# Mutating a minibinder against a Triticum ubiquitin-like protease family profile domain-containing protein

Target sequence: MEKLMNPMLNHSDPANKLILQESNVGFSLLNASLVKMPVFKEKHWILITANFRAKIFDIMNPYYSADTFLPTISAVIYNFKVLFAATYGNSTSFNIGNFESRFVPAPKVNFRYDSGIFILQYVSKYKGLELQGFSNDDLQALRQKFLFEM

Starting binder: DDDENEKLLKKFLKRMLKKSLEDEDLDEEEKKELKENVKILIAALLFSSGDEVYMIEYKIDGQIILTLFGVTKDDKGKIKEVLILQLIDDDDN

The predicted pose of the binder on its target:
């Protein structure tokens, strides 16, 4: 069961209603440009980003098909919308419920076990407009760097 | 500061790794691949988020909900980007 790796919290759970409050987290999401949410399911990673400048959710998928991920993507986006609105809805001039979603063109893995390091590159390189390309060869060197720094 | 952020990230990712390896359907090679991917994610959080790390833990209905926030700030100290990772674990016992 994949209940443990990055489903965005179920909005109906009482603890989830508090998770974004500044008194609980020590900071506020108000005025953030991007909120990046890596999601793990079925042995691979995908990145969902709330893009507040474009008022849309960006989805970056290291696989060619997202069909098995679509219900998970929808649930994460919905739960984030509900939690954000409950926490910040009176503090913003926009309605996050109206944000649509889109897939952003993104480099694809050659091997399924690389999706994690691809997500790291998506997080590092995506600034809200276009995701610049990168090669699989660059990632092998990066993998060794990260493992040594641990 | 940075030492405390590193401690929080390592603690979060130790739990994440432990829970990931409890999947009954994984063979030994798949467990090894998952362990390496989790370590890579730890390194990325330590390397790329950089500025501040926050962790919240709640226990409810026999579950532990652990949420980690990696916060990047602009040159003026305003929040620019937030990375959210979440782990939902069954309560021990």
């Amino acid at each position: 069961m994949e209940k443990l790796m990055n489903p965005m919290l179920n909005h109906s759970d009482p603890a989830n209603k508090l998770i974004l409050q500044e008194s609980n987290v020590g900071f506020s999401l108000l005025n953030a440009s991007l909120v990046k949410m890596p999601v793990f399911k079925e042995k691979h990673w995908i990145l969902i980003t709330a893009n507040f400048r474009a008022k849309i959710f960006d989805i970056m998928n290291p696989y060619y098909s997202a069909d098995t991920f679509l219900p998970t993507i929808s649930a994460v986006i919905y739960n984030f919308k509900v939690l954000f609105a409950a926490t910040y809805g009176n503090s913003t001039s926009f309605n996050i419920g109206n944000f649509e979603s889109r897939f952003v063109p993104a480099p694809k893995v050659n091997f399924r076990y690389d999706s994690g390091i691809f997500i790291l590159q998506y997080v590092s390189k995506y600034k809200g407009l276009e995701l610049q390309g990168f090669s699989n060869d660059d990632l092998q060197a990066l993998r060794q760097k990260f493992l040594f720094e641990m | 500061d940075d030492d405390e952020n590193e401690k929080l990230l390592k603690k979060f990712l130790k739990r994440m790794l432990k829970k990931s390896l409890e999947d009954e359907d994984l063979d030994e090679e798949e467990k090894k691949e998952l362990k390496e991917n989790v370590k890579i994610l730890i390194a990325a959080l330590l390397f790329s988020s950089g500025d501040e790390v926050y962790m919240i833990e709640y226990k409810i209905d026999g579950q532990i909900i652990l949420t980690l926030f990696g916060v990047t700030k602009d040159d003026k100290g305003k929040i620019k980007e937030v990375l959210i990772l979440q782990l939902i674990d069954d309560d021990d016992n």

Every structure and binding effect described here is computed, not measured.

## Step 1: phenylalanine 47 to tryptophan, leucine 87 to lysine

Q: Do these mutations weaken predicted binding?

A: Yes, it is weaker. Binder Trp47 keeps target Phe146 and adds Leu142, but binder Lys87 loses leucine's hydrophobic contact with target Leu4, which may outweigh that gain. The parent sequence, meaning the best design so far, changes only when a step improves on it.

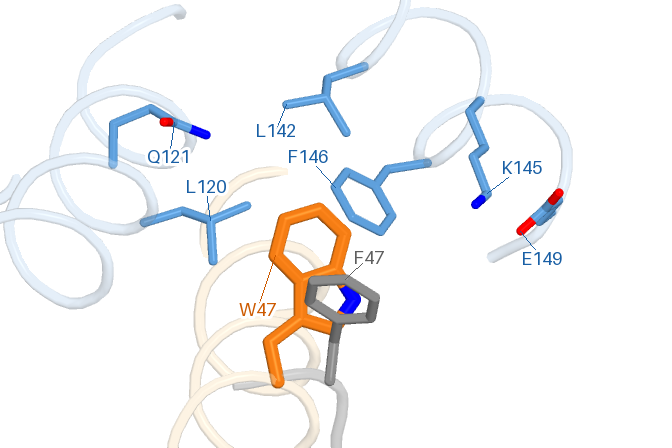
Phenylalanine 47 (old, gray) to tryptophan (new, orange) is shown near target Leu142 and Phe146 (blue). The close-ups each come from a single predicted structure, whose polar contacts are dashed; a bond that most other predictions lack is treated as absent in the text.

## Step 2: leucine 83 to glutamate, glutamine 86 to tryptophan

Q: What verdict would you give this pair?

A: Very unfavorable; predicted binding plunges, with no reliable pose. In the parent sequence, Leu83 rests against target Lys36, Pro38 and Val123, while binder Gln86 hydrogen-bonds to target Asn6 and Leu9. Either a buried charge or an oversized ring could be responsible.

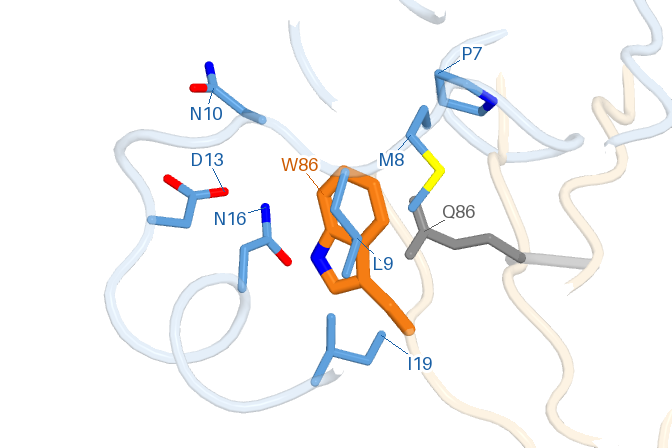
Glutamine 86 to tryptophan is overlaid on the earlier pose near target Met8 and Leu9.

## Step 3: isoleucine 65 to asparagine, glutamate 81 to valine

Q: Is binding gained or reduced with these mutations?

A: Greatly reduced in the prediction, and the binder cannot be confidently placed. Binder Ile65 only grazes the target, whereas Glu81 forms salt bridges with target Lys36 and Lys127. Losing that charge is the likelier cause, though neither mutation is isolated.

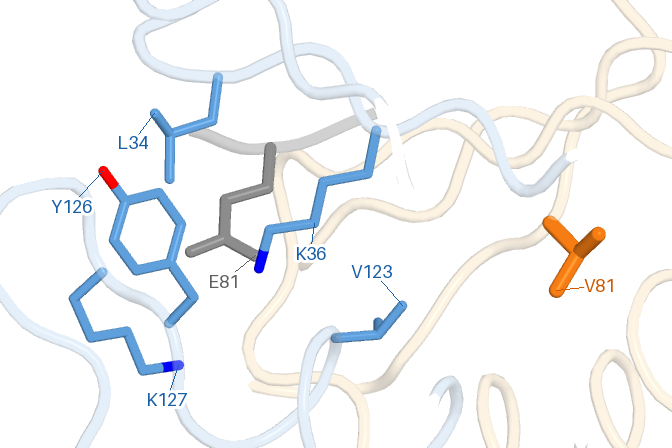
Glutamate 81 to valine is overlaid on the earlier pose near target Lys36 and Lys127.

## Step 4: threonine 67 to phenylalanine, leucine 85 to isoleucine

Q: Is it correct that this variant outperforms the parent sequence?

A: Correct; predicted binding improves, and both mutations carry forward. Binder Phe67 meets target Ile19, as threonine does, but offers more nonpolar surface, which may help. Binder Ile85 gives up target Pro38, while binder Glu33 gains target Phe40. The credit cannot be divided.

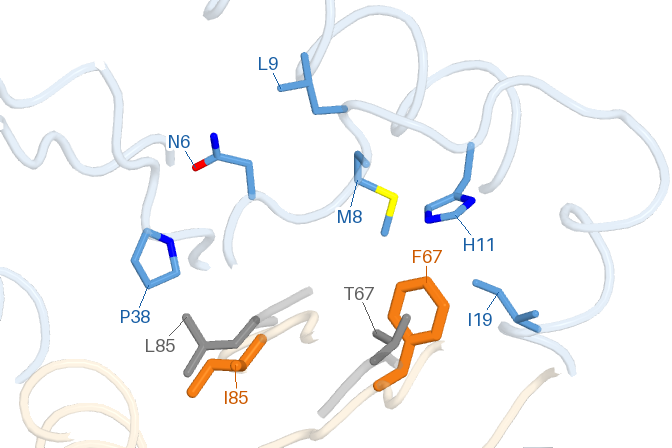
Threonine 67 to phenylalanine and leucine 85 to isoleucine appear with target Ile19 and Pro38.

## Step 5: phenylalanine 69 to glutamine, glutamine 86 to alanine

Q: Is this variant a stronger binder?

A: No, it is predicted to be far weaker, without a dependable pose. Binder Phe69 covers target Leu20, Val25 and Phe27, a greasy patch that probably suits glutamine poorly. Binder Ala86 also lacks the amide that bonds to target His11 and nearby backbone.

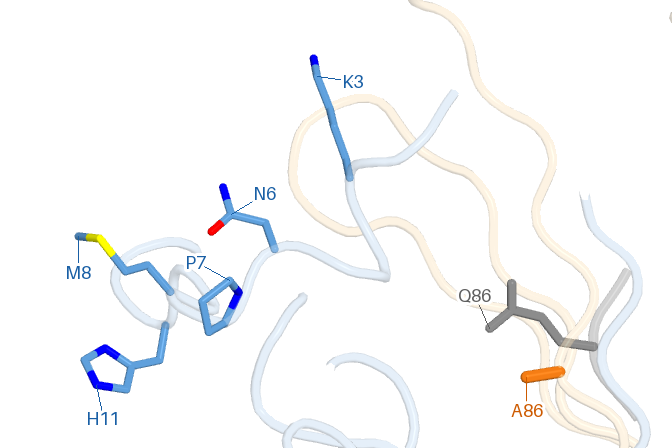
Glutamine 86 to alanine appears near target Asn6, Met8 and His11.

## Step 6: alanine 44 to phenylalanine, glutamine 86 to glutamate

Q: What's the binding verdict on this pair?

A: Unfavorable: much weaker predicted binding, and no settled pose. Binder Ala44 lightly touches target Leu120 and Val123, where a rigid ring may not fit. Binder Glu86, unlike glutamine, cannot donate side-chain hydrogen bonds to the target backbone. Either could matter.

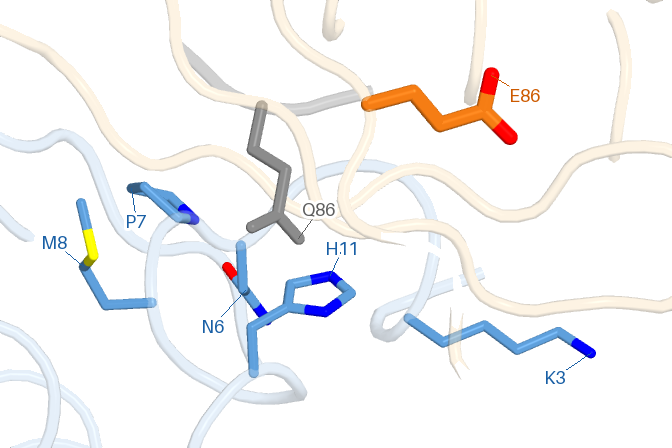
Glutamine 86 to glutamate is overlaid on the earlier pose near target Asn6 and His11.

## Step 7: isoleucine 84 to proline

Q: Might this mutation make a weaker binder?

A: Yes, far weaker by prediction, with no trustworthy pose. Binder Ile84 lies against target Met8 and Val35 and pairs its backbone with target Lys36. Proline lacks a backbone NH and distorts strands, so it probably breaks this pairing.

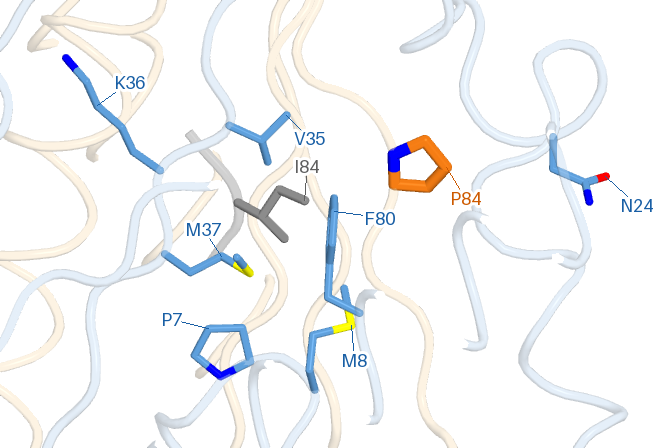
Isoleucine 84 to proline is overlaid on the earlier pose near target Val35 and Lys36.

## Step 8: lysine 39 to tyrosine, alanine 44 to leucine

Q: What verdict would you give these mutations?

A: Neutral; predicted binding is about flat, so the parent sequence stays. Binder Tyr39 touches target Met150, as lysine does. Binder Leu44 outreaches alanine, nestling against target Pro38, Trp45, Leu120 and Val123. Binder Phe47 loses target Leu120 and Leu142, but the contacts alone do not explain the tie.

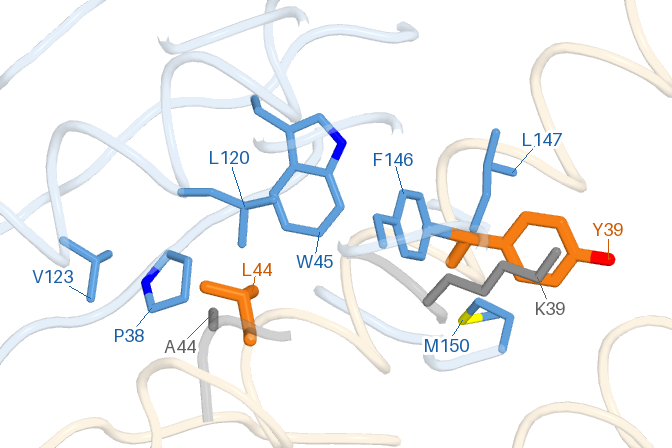
Alanine 44 to leucine and lysine 39 to tyrosine appear with target Trp45, Leu120 and Met150.

## Step 9: valine 38 to glutamate

Q: Is predicted binding gained or reduced here?

A: Reduced. Binder Val38 skims target Met5; glutamate instead skims target Phe40 and Trp45. The pose shifts, and binder Ile40 loses target Trp45. A charge beside these aromatic rings may unsettle the binder's helix.

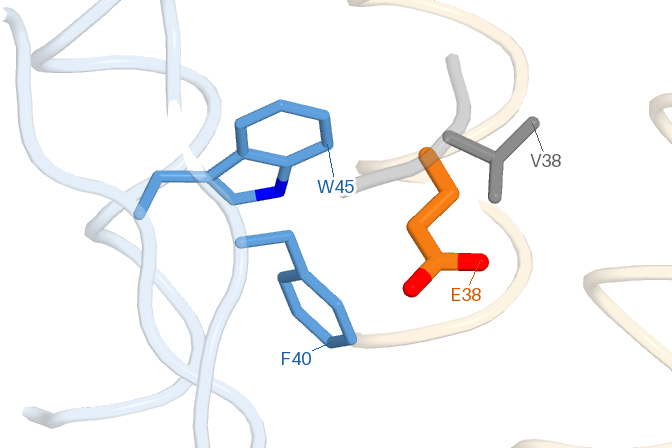
Valine 38 to glutamate appears near target Phe40 and Trp45, with the old binder overlaid on the new pose.

## Step 10: isoleucine 40 to lysine, isoleucine 88 to leucine

Q: Is it correct that this variant beats the parent sequence?

A: Incorrect; it is predicted to underperform. Binder position 40 leaves target Trp45, Gly116 and Leu120 for Phe146 and Met150 as the pose moves, perhaps because lysine resists burial. Binder Leu88 touches target Lys3 but loses isoleucine's backbone hydrogen bond to target Leu4.

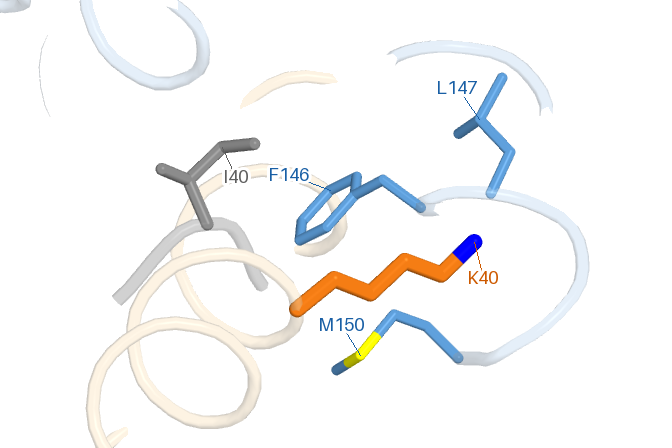
Isoleucine 40 to lysine appears near target Phe146 and Met150, with the old binder overlaid on the new pose.

## Step 11: alanine 44 to leucine

Q: Is this variant a stronger binder?

A: Yes, it is predicted to be stronger and becomes the parent sequence. Binder Leu44 engages target Pro38, Trp45, Leu120 and Val123, apparently filling a hydrophobic hollow that alanine leaves open. Binder Glu36 also gains a salt bridge to target Arg143. This suggests that lysine 39 to tyrosine cancels the benefit in step 8.

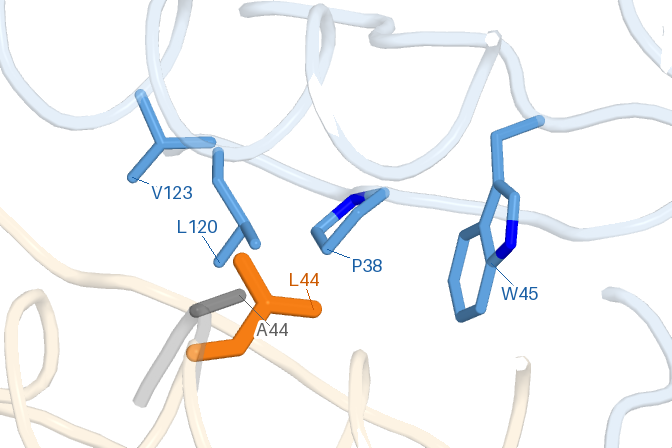
Alanine 44 to leucine appears among target Pro38, Trp45, Leu120 and Val123.

## Step 12: leucine 34 to aspartate, tyrosine 58 to lysine

Q: What's the binding verdict on these mutations?

A: Favorable: stronger predicted binding, and both carry forward. Their own contacts do not explain it: binder Asp34 loosens contact with target Met1, and binder Lys58 gives up target Ile19, merely brushing Asn24. The benefit may be indirect, since binder Met16 gains target Met1 and binder Glu30 forms a salt bridge with target Lys43.

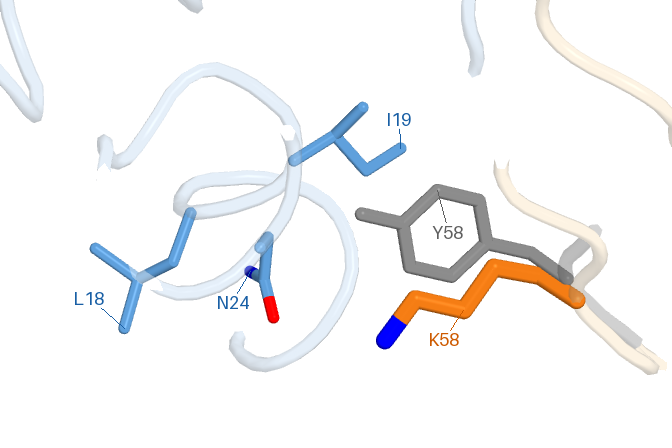
Tyrosine 58 to lysine appears near target Ile19 and Asn24.

## Step 13: phenylalanine 47 to leucine, glutamine 86 to glutamate

Q: Could you tell me whether this pair weakens predicted binding?

A: Yes, it does. Binder Leu47 trades target Phe146 for Leu120, possibly sacrificing a useful aromatic contact. Binder Glu86 spreads along target Asn6 through Leu9 and bonds to Met8 and His11, but loses glutamine's bond to Asn6. A pose survives with this glutamate, hinting that binder Phe44 is the larger problem in step 6, though the parent sequences differ.

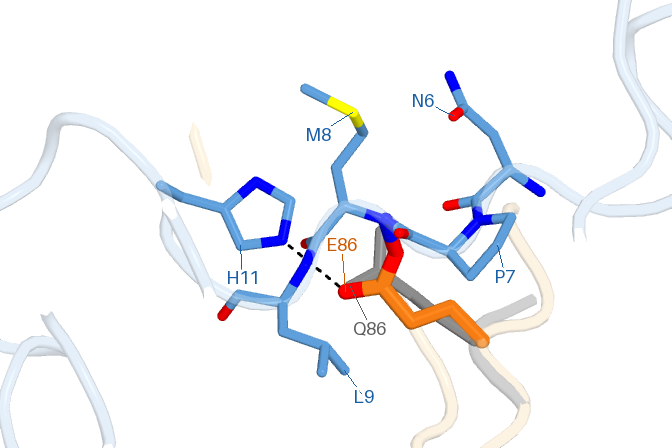
Glutamine 86 to glutamate appears near target Asn6, Met8 and His11.

## Step 14: aspartate 25 to serine, tyrosine 54 to lysine

Q: How would you judge this pair?

A: Neutral; predicted binding hardly moves, and neither is kept. Binder position 25 sits in a loop without steady target contact. Binder Lys54 loses target Gly26 but retains Phe27, so its hydrocarbon stem may stand in for the ring.

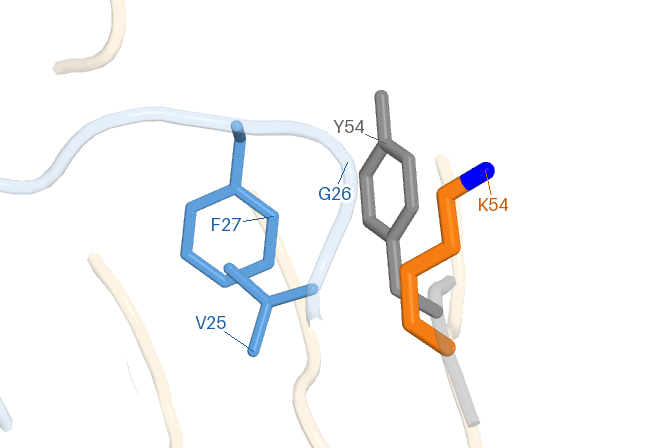
Tyrosine 54 to lysine appears near target Gly26 and Phe27.

## Step 15: glutamate 36 to serine, isoleucine 88 to proline

Q: Is predicted binding gained or reduced with this pair?

A: Sharply reduced. Binder Ser36 loses the salt bridge to target Arg143. Binder Pro88 touches target Lys3 and Leu4 but forfeits the backbone hydrogen bond to Leu4. Both losses plausibly contribute.

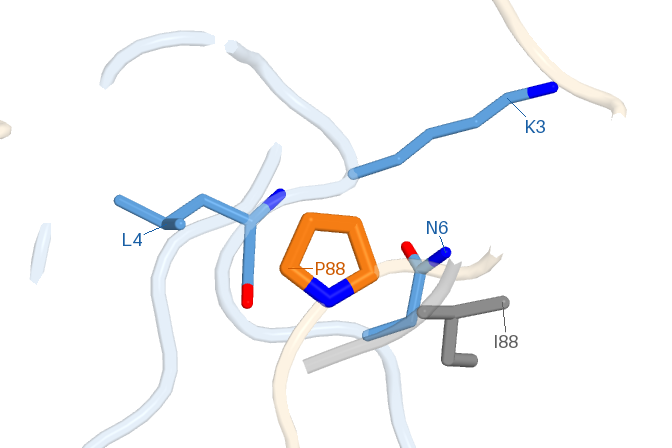
Isoleucine 88 to proline appears near target Lys3, Leu4 and Asn6.

## Step 16: isoleucine 40 to proline, phenylalanine 69 to glutamine

Q: Is it fair to say this variant outperforms the parent sequence?

A: No; predicted binding is far worse, and no credible pose emerges. Binder Ile40 sits among target Trp45, Gly116, Ile117, Leu120 and Leu147, and proline probably kinks its helix. Binder Gln69 again removes the ring covering target Leu20, Val25 and Phe27.

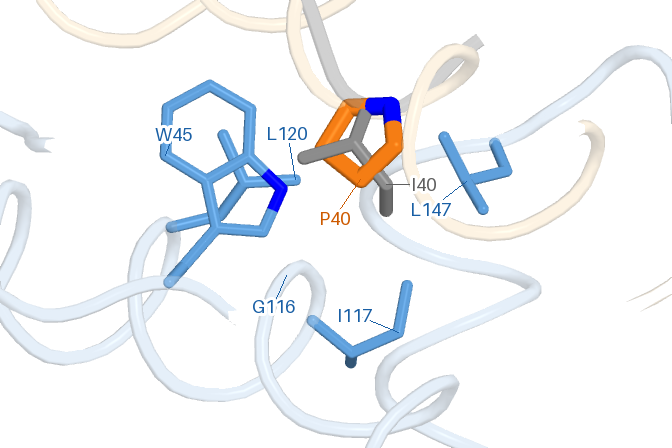
Isoleucine 40 to proline appears near target Trp45, Ile117 and Leu120.

## Step 17: glutamate 36 to threonine, aspartate 90 to glutamate

Q: Does this variant bind more strongly?

A: No, it is predicted to be weaker. Binder Glu90 reaches target Lys3, where aspartate makes no steady contact, but binder Thr36 loses the salt bridge to target Arg143. Together with step 15, this suggests that the bridge matters.

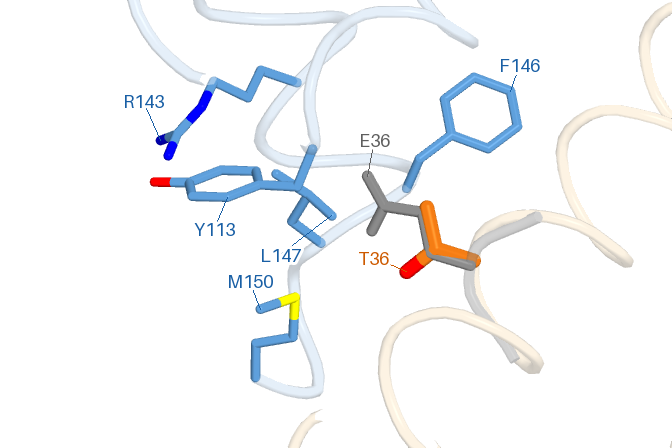
Glutamate 36 to threonine appears near target Arg143 and Leu147.

## What this target wants from a binder

The best design comes from step 12 and is predicted to bind far better than the start. It carries leucine 34 to aspartate, alanine 44 to leucine, tyrosine 58 to lysine, threonine 67 to phenylalanine and leucine 85 to isoleucine.

Final binder: DDDENEKLLKKFLKRMLKKSLEDEDLDEEEKKEDKENVKILIALLLFSSGDEVYMIEKKIDGQIILFLFGVTKDDKGKIKEVLIIQLIDDDDN

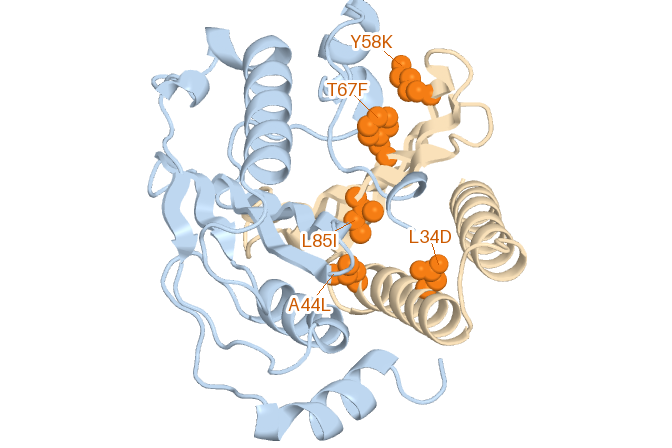
The final complex shows the target in pale blue, the binder in pale orange and mutated side chains as orange spheres.

On the binder's second helix, the predictions favor aliphatic Ile40 and Leu44 against target Trp45 and Leu120; Leu44 is the only gain isolated by a single mutation. Paired mutations suggest keeping binder position 47 aromatic for target Phe146, and binder position 36 acidic for target Arg143.

On the binder's sheet, they favor Phe67 and Phe69 over the hydrophobic patch around target Ile19 and Phe27. The binder's third strand fares best with acidic Glu81, nonpolar Leu83 and Ile84, an amide at 86, and backbone hydrogen bonds from 84 and 88, though most of this evidence also comes from pairs.

The predictions disfavor proline in the binder's contacting helix or strand, glutamate at 38 and, less certainly, charges at 40, 83 and 87.